Target sequence: MENVLSDASPNIKWKLVVGHHPMYTGGSRTEGYDTKAIRNSLKPLLDKYKVDAYINGHEHSLQHIKPAGVTHHFISGAASERTAVKLIPDARMVASTYGFMLFSVTANHMLVQTIDYNGQIIYSSNIAK

Starting binder sequence: QILRGDIEKLYVAEDKDLDDEEYKKLVEKYAKEYGVSKENVVFIYPDMTSFSVFLIESDSSSQ

The two are predicted to dock like this:
Amino acid sequence: MENVLSDASPNIKWKLVVGHHPMYTGGSRTEGYDTKAIRNSLKPLLDKYKVDAYINGHEHSLQHIKPAGVTHHFISGAASERTAVKLIPDARMVASTYGFMLFSVTANHMLVQTIDYNGQIIYSSNIAK
Amino acid sequence: QILRGDIEKLYVAEDKDLDDEEYKKLVEKYAKEYGVSKENVVFIYPDMTSFSVFLIESDSSSQ
Repeated sequence: MENVLSDASPNIKWKLVVGHHPMYTGGSRTEGYDTKAIRNSLKPLLDKYKVDAYINGHEHSLQHIKPAGVTHHFISGAASERTAVKLIPDARMVASTYGFMLFSVTANHMLVQTIDYNGQIIYSSNIAK
Repeated sequence: QILRGDIEKLYVAEDKDLDDEEYKKLVEKYAKEYGVSKENVVFIYPDMTSFSVFLIESDSSSQ
């Protein structure tokens, strides 16, 4: 992972990392050992290489969390199951609904849309560079 | 906002399993809807056991 993230090519506009475990969540794992462990191991790399988004699942909900730093955190784990979720500090959206996330990327913008089981856009965020 | 025709990559973070026909249909749907080629519609699965890294480049065909 780190050798790929260290690519200094000026043509690279966005860096996305996809994994299983969240570093921040409003679900049941907010203070879980797994949440803390992944934060301790992965967050330094995401910060070092200015990763734009960390996309993950595990929690059965849809969330957008933006703590201090450049990385936006997205949980998209509610395609077939859903569980309760609460607002936490730095949360921009949390939803306990079936759905998924769609990332529309240009050189200067990343539009993130949260889409529910009816195909409705229930949240959108446009991230600019 | 992002306009159709400006999108270089479209990522779909859906964690359910799709068979080959479902996948093909969704790729065609999103490619048409967002004005991107089929190879620029990428499904990602956040339930992977390892990390995946996506580096998104600007179009450099004029270089």

The target is a calcineurin-like phosphoesterase domain-containing protein from Bacteroidota. The site centres on two of its strands, K13 to V18 and F100 to V105, which pair with the binder's third and first strands respectively. Nearby target helices and loops complete the surface.

All structures and binding outcomes here are computed, and none comes from an assay. Each mutant is made from, and compared with, the best design so far, called the template. Residues belong to the binder unless labelled as the target's.

## Positions 1, 10 and 60

Q: Q1 grazes target N126, L10 rests on target L102 and S104, and S60 has no steady partner. Does Q1K+L10P+S60A weaken binding?

A: Yes, it is predicted to, and the starting design stays. The mutant has no reliable placement on the target. L10P is the likeliest cause, since proline lacks a backbone NH and fits poorly within a strand.

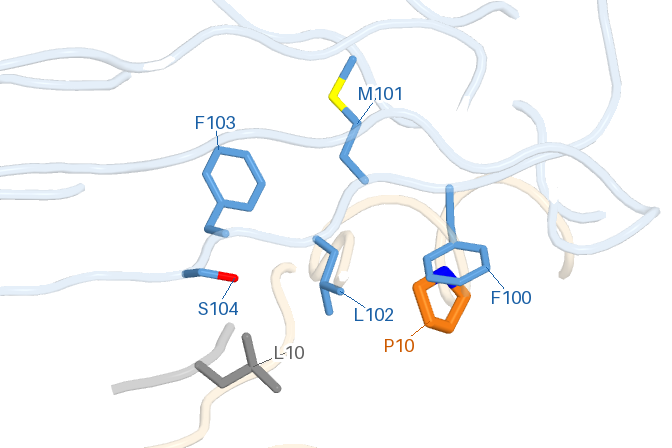
L10P by target F100 to S104, overlaid on the earlier pose, with the old side chain gray, the new orange and the target blue. Here and below, any dashes link polar atoms that lie close in one sampled model; only those that persist from model to model count as bonds in the text.

## Position 30

Q: Y30, in the binder's helix, leans on target F100. What does Y30F do to the interaction?

A: It tightens the modelled interaction, and this mutant becomes the template. F30 touches both target F100 and L102. Without its hydroxyl, the ring probably suits this nonpolar patch better.

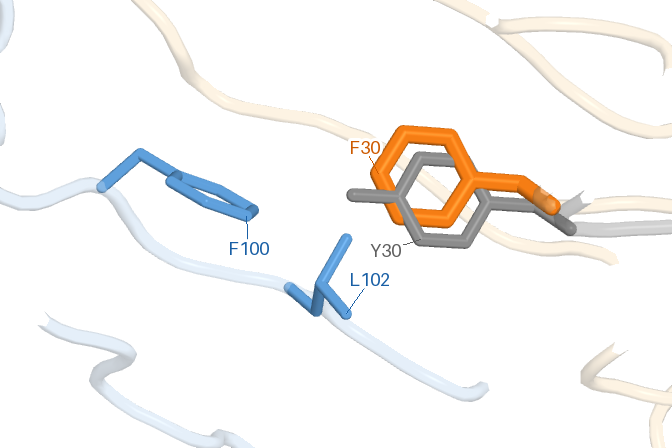
Y30F with target F100 and L102.

## Positions 8 and 52

Q: E8 and S52 form backbone hydrogen bonds with target V105 and V18 respectively. Does E8V+S52A undermine what the template does well?

A: Yes, predicted binding drops, so neither is kept. Both bonds survive, but K9 trades its backbone bond to target V105 for contacts with target L102 and S104, while I7 and L10 each lose a contact. The first strand may sit less well, though neither substitution can be singled out.

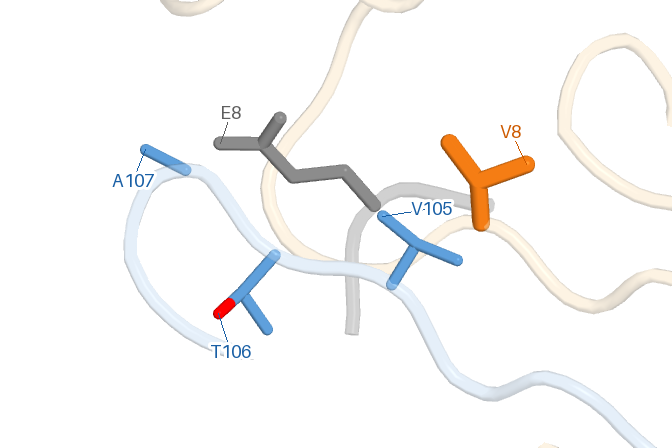
E8V with target V105, T106 and A107.

## Positions 52 and 54

Q: S52 pairs with the backbone of target V18, while F54 pairs with target L16 and lies against target V18. Is binding better after S52E+F54Y?

A: Better, yes, by prediction, and both enter the template. The new residues keep the same partners. Elsewhere E14 reaches target A79 and A13 loses a contact with target M101, which does little to explain the gain.

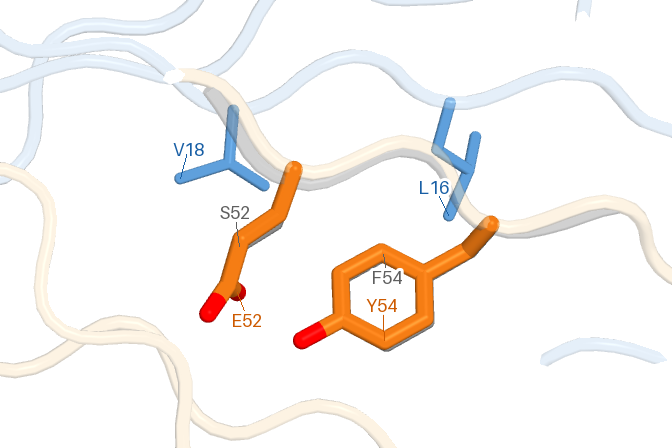
S52E+F54Y with target L16 and V18.

## Positions 4 and 14

Q: R4 makes no lasting contact, and E14 lies against target A79 and F100. Does R4K+E14L weaken binding?

A: No, it is predicted to strengthen it, and both carry forward. K4 stays free, L14 keeps the same neighbours, and Y34 gains a hydrogen bond to target Q113. Leucine plausibly suits two nonpolar neighbours better than a charged glutamate does, although it is not tested alone.

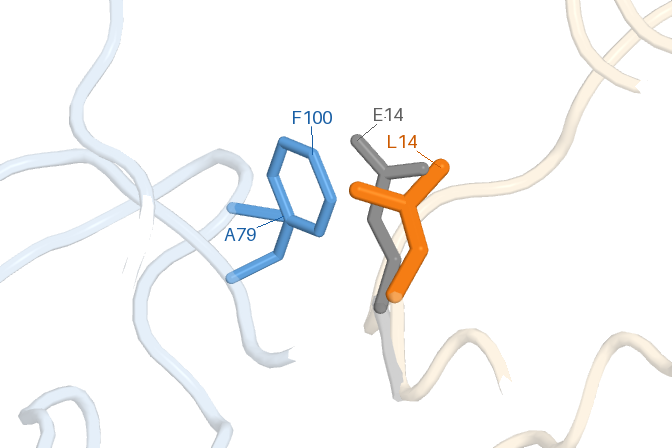
E14L with target A79 and F100.

## Positions 13 and 44

Q: A13 hydrogen-bonds through its backbone to target S76 and M101, and I44 sits on target V18 and I55. What does A13K+I44Y do to the interaction?

A: It loosens the modelled interaction greatly, and the template stands. No dependable pose emerges. Two larger, more polar side chains may overcrowd the space between the paired strands.

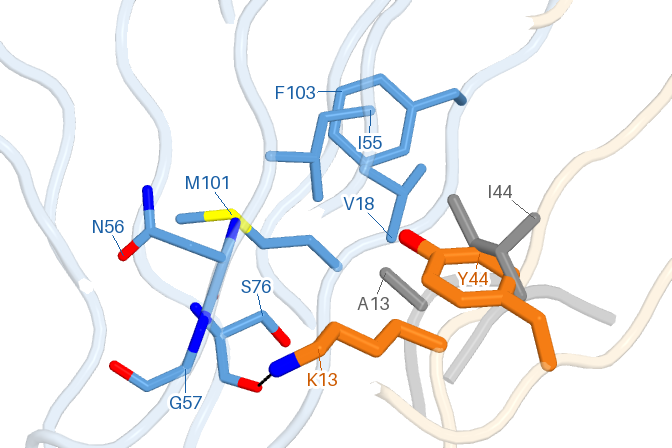
A13K+I44Y with target V18, I55, S76 and M101.

## Positions 13 and 56

Q: A13 bonds to target S76 and M101. I56 pairs with target K13 and W14 and touches target W14, L16 and V105. Does A13W+I56L undermine the template's hold?

A: Yes, severely in the prediction, and it is dropped. W13 reaches target V18, I55, N56 and S76, but I44 loses target I55, P46 loses target N56, and D47 loses its hydrogen bond to target H20. L56 also leaves target L16. The tryptophan seems to gain contacts by displacing its neighbours.

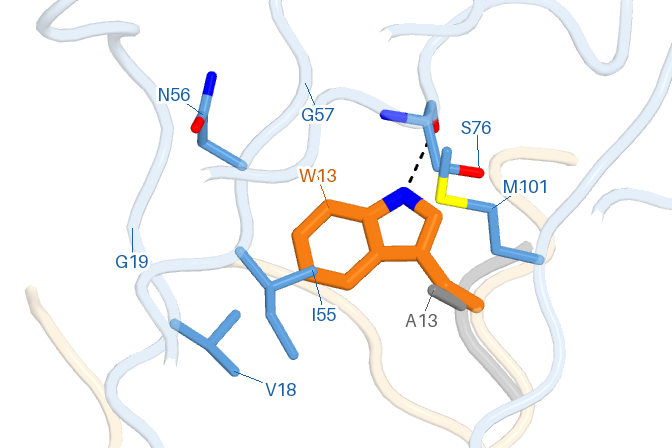
A13W with target V18, I55, N56 and S76.

## Positions 48 and 55

Q: M48 brushes target H20, and L55 nestles against target V4, I12 and K15. Is binding better after M48L+L55F?

A: Not better; predicted binding is about level, so the template stays. L48 makes only glancing contacts. F55 adds target L5 and A8, but V53 loses target L5, so the gain and loss may cancel.

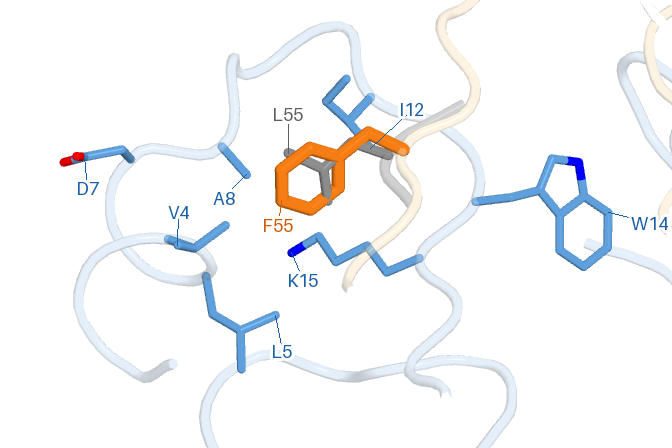
L55F with target V4, L5, A8, I12 and K15.

## Positions 53, 58 and 60

Q: V53 touches target M1, V4 and L5, S58 pairs with target N11 and touches target K13, and S60 is free. Does V53P+S58V+S60G weaken binding?

A: No, modelled binding looks unaffected, and the template is retained. P53 moves to target L42, Y54 pairs with target V18, V58 with target K13 and W14, and G60 with target N11. The strand apparently slides by two residues, with V58 filling the former role of I56.

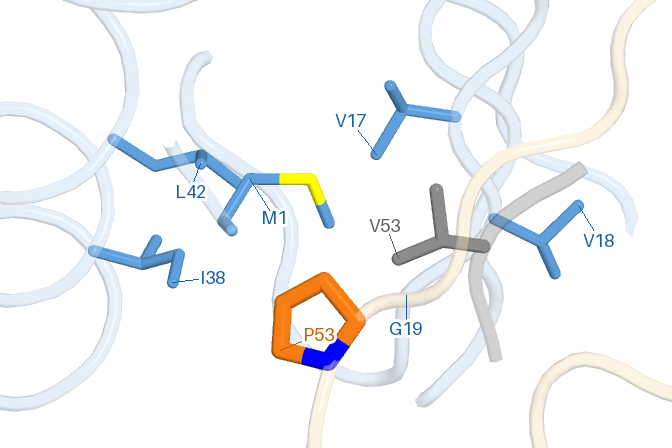
V53P with target M1, V18 and L42, the old binder overlaid on the new pose.

## Positions 8, 11 and 22

Q: E8 pairs with target V105, Y11 lies on target L16, F103 and V105, and E22 has no stable contact. What does E8L+Y11F+E22K do to the interaction?

A: It tightens the predicted interaction, and all three join the template. L8 adds contacts with target T106 and A107, F11 keeps its partners, and K22 stays free, while I56 loses target V105. Extra packing at 8 and a ring without a hydroxyl among nonpolar residues could both help.

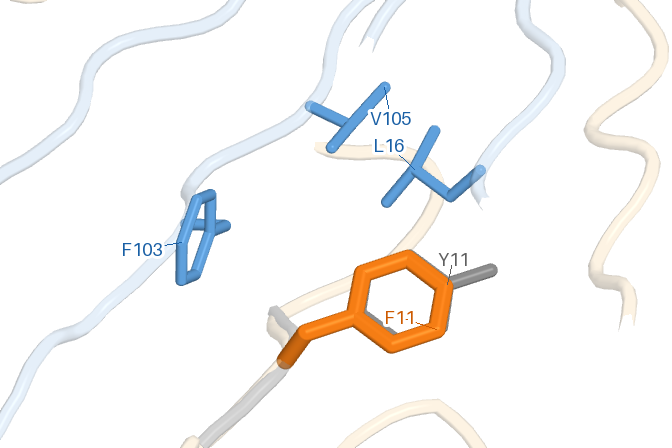
Y11F with target L16, F103 and V105.

## Positions 49 and 56

Q: T49 has no steady partner, and the side chain of I56 meets target W14 and L16. Does T49N+I56W undermine the template's hold?

A: Yes, predicted binding falls, and both are discarded. N49 remains free. W56 keeps its backbone bonds but exchanges target L16 for V105, suggesting that the large ring cannot settle where isoleucine does.

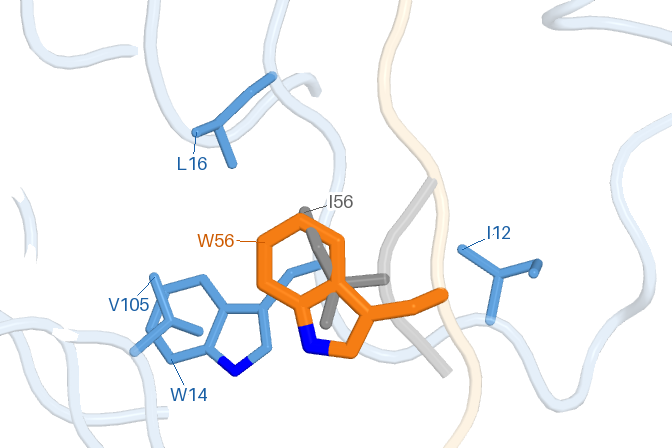
I56W with target W14, L16 and V105.

## Position 17

Q: D17, in a loop, makes no consistent contact with the target. Is binding better after D17S?

A: Not better; the prediction is essentially unchanged, as is the template. S17 also stays clear of the target, which probably explains why removing the charge matters little.

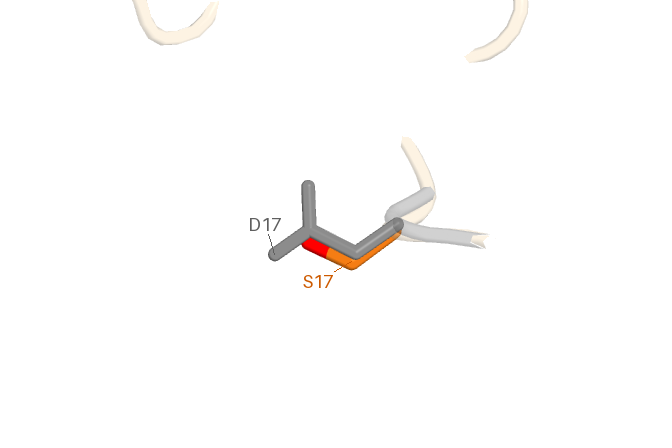
D17S, with no target residue close enough to draw.

## Positions 14 and 56

Q: L14 rests on target A79 and F100, and I56 on target W14 and L16. Does L14Y+I56W weaken binding?

A: Yes, it is expected to, so the template remains. Y14 keeps its partners, but W56 again misses target L16, and hydrogen bonds from S58 to target N11 and D47 to target H20 disappear. Two setbacks sharing I56W point toward the tryptophan, without clearing L14Y.

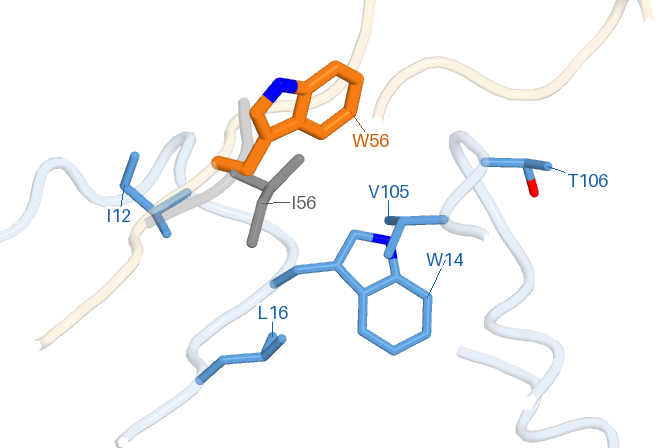
I56W with target I12, W14, L16 and V105.

## Positions 52 and 56

Q: E52 pairs with target V18, and I56 contacts target W14 and L16. What does E52S+I56V do to the interaction?

A: Nothing notable; the modelled interaction holds and the template stays. Backbone pairing persists at both positions, though D15 and D47 lose hydrogen bonds. V56 also exchanges target L16 for V105, so bulk probably explains tryptophan's trouble better than that lost contact does.

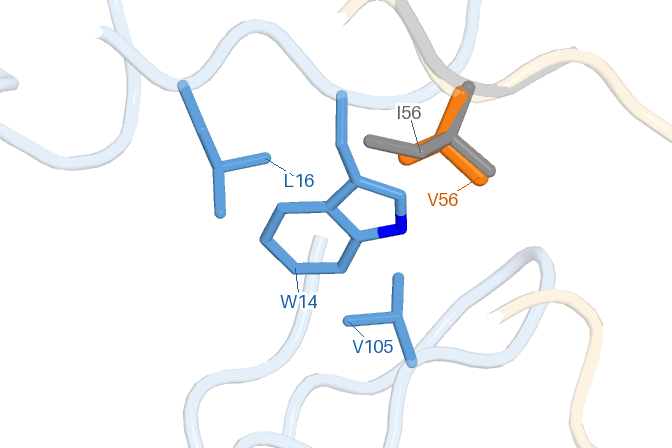
I56V with target W14, L16 and V105.

## Positions 11 and 13

Q: F11 sits on target L16, F103 and V105, and A13 bonds to target S76 and M101. Does F11M+A13R undermine the template's hold?

A: Yes, predicted binding is far worse, and neither is kept. The binder shifts, with M11 pairing with target L16 and R13 with target K13 and W14, while F30 leaves target F100. Arginine probably cannot fit alanine's place, and losing the ring at 11 may add to the damage.

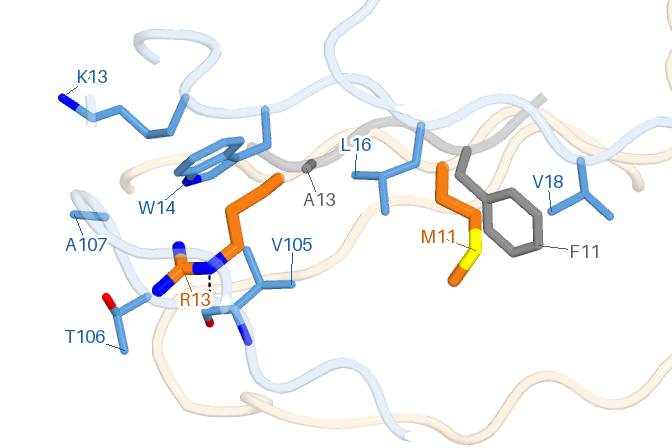
F11M+A13R with target K13, W14, L16 and V105, the old binder overlaid on the new pose.

## Positions 44, 52 and 57

Q: I44 touches target V18 and I55, E52 pairs with target V18, and E57 lies along target N11 and I12. Is binding better after I44F+E52W+E57M?

A: No, it is predicted to be worse, and the template stands. All three keep their partners, but D15, Y34 and D47 lose hydrogen bonds to target A79, Q113 and H20 respectively, while P46 gains one to target H20. The added bulk may nudge the binder out of position.

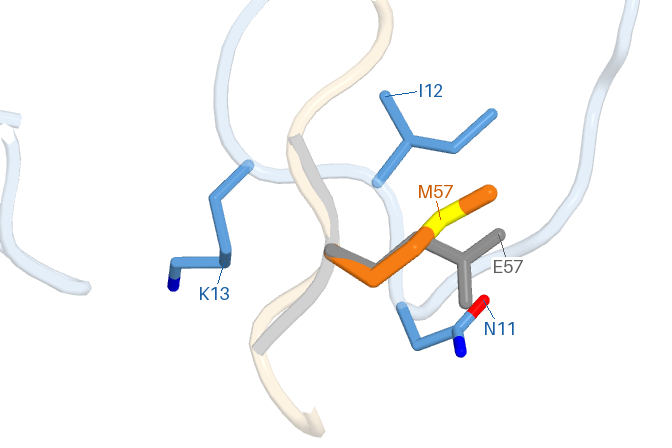
E57M with target N11, I12 and K13.

## Positions 10 and 13

Q: L10 touches target S104, and the backbone of A13 bonds to target S76 and M101. Does L10Y+A13G weaken binding?

A: Yes, sharply in the prediction, so it is set aside. G13 keeps those bonds and Y10 adds target L102, but V12 loses that residue and F30 loses target F100. Tyrosine may crowd this patch, and flexible glycine may destabilize the strand.

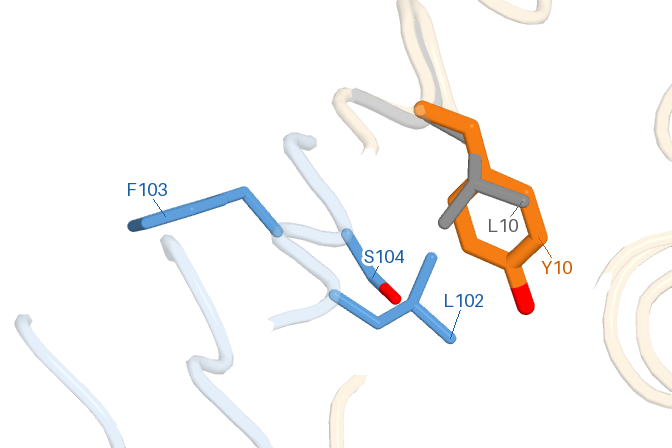
L10Y with target L102, F103 and S104.

## What the target wants

The best design carries R4K+E8L+Y11F+E14L+E22K+Y30F+S52E+F54Y. It is predicted to bind far better than the start, with a confidently modelled interface.

Final binder sequence: QILKGDILKLFVALDKDLDDEKYKKLVEKFAKEYGVSKENVVFIYPDMTSFEVYLIESDSSSQ

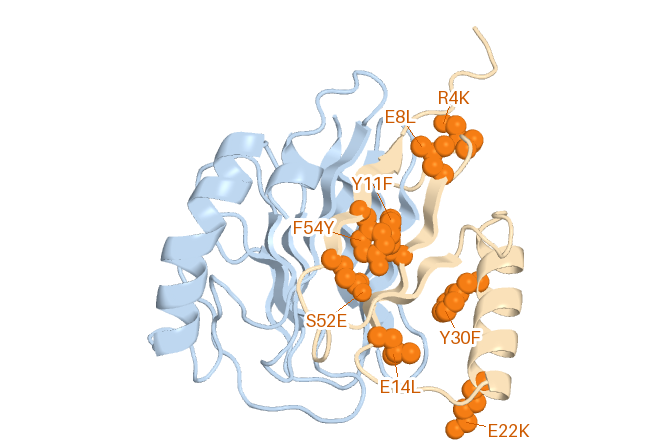
The final complex, target pale blue and binder pale orange, with side chains that differ from the start as orange spheres.

The predictions favor two well-paired strands: binder residues 8 to 13 along target M101 to V105, and 52 to 58 along target N11 to V18. Over them, they favor nonpolar side chains: L8 by target T106 and A107, F11 on target L16, F103 and V105, and L14 and F30 around target F100. Only Y30F shows its benefit in isolation.

Positions 44 and 56 appear to suit modest, branched hydrophobic residues. F51, never varied, anchors against target M1, I38, L42 and Y54, while D15 and D47 supply hydrogen bonds to target A79 and H20.

Above all, the predictions favor keeping alanine at 13. Every mutant with lysine, tryptophan, arginine or glycine there fares far worse, although each carries a second substitution. They also argue against proline or tyrosine at 10 and large rings at 44 and 56, again from combined substitutions. Extra contacts seem to offer little when they displace existing ones.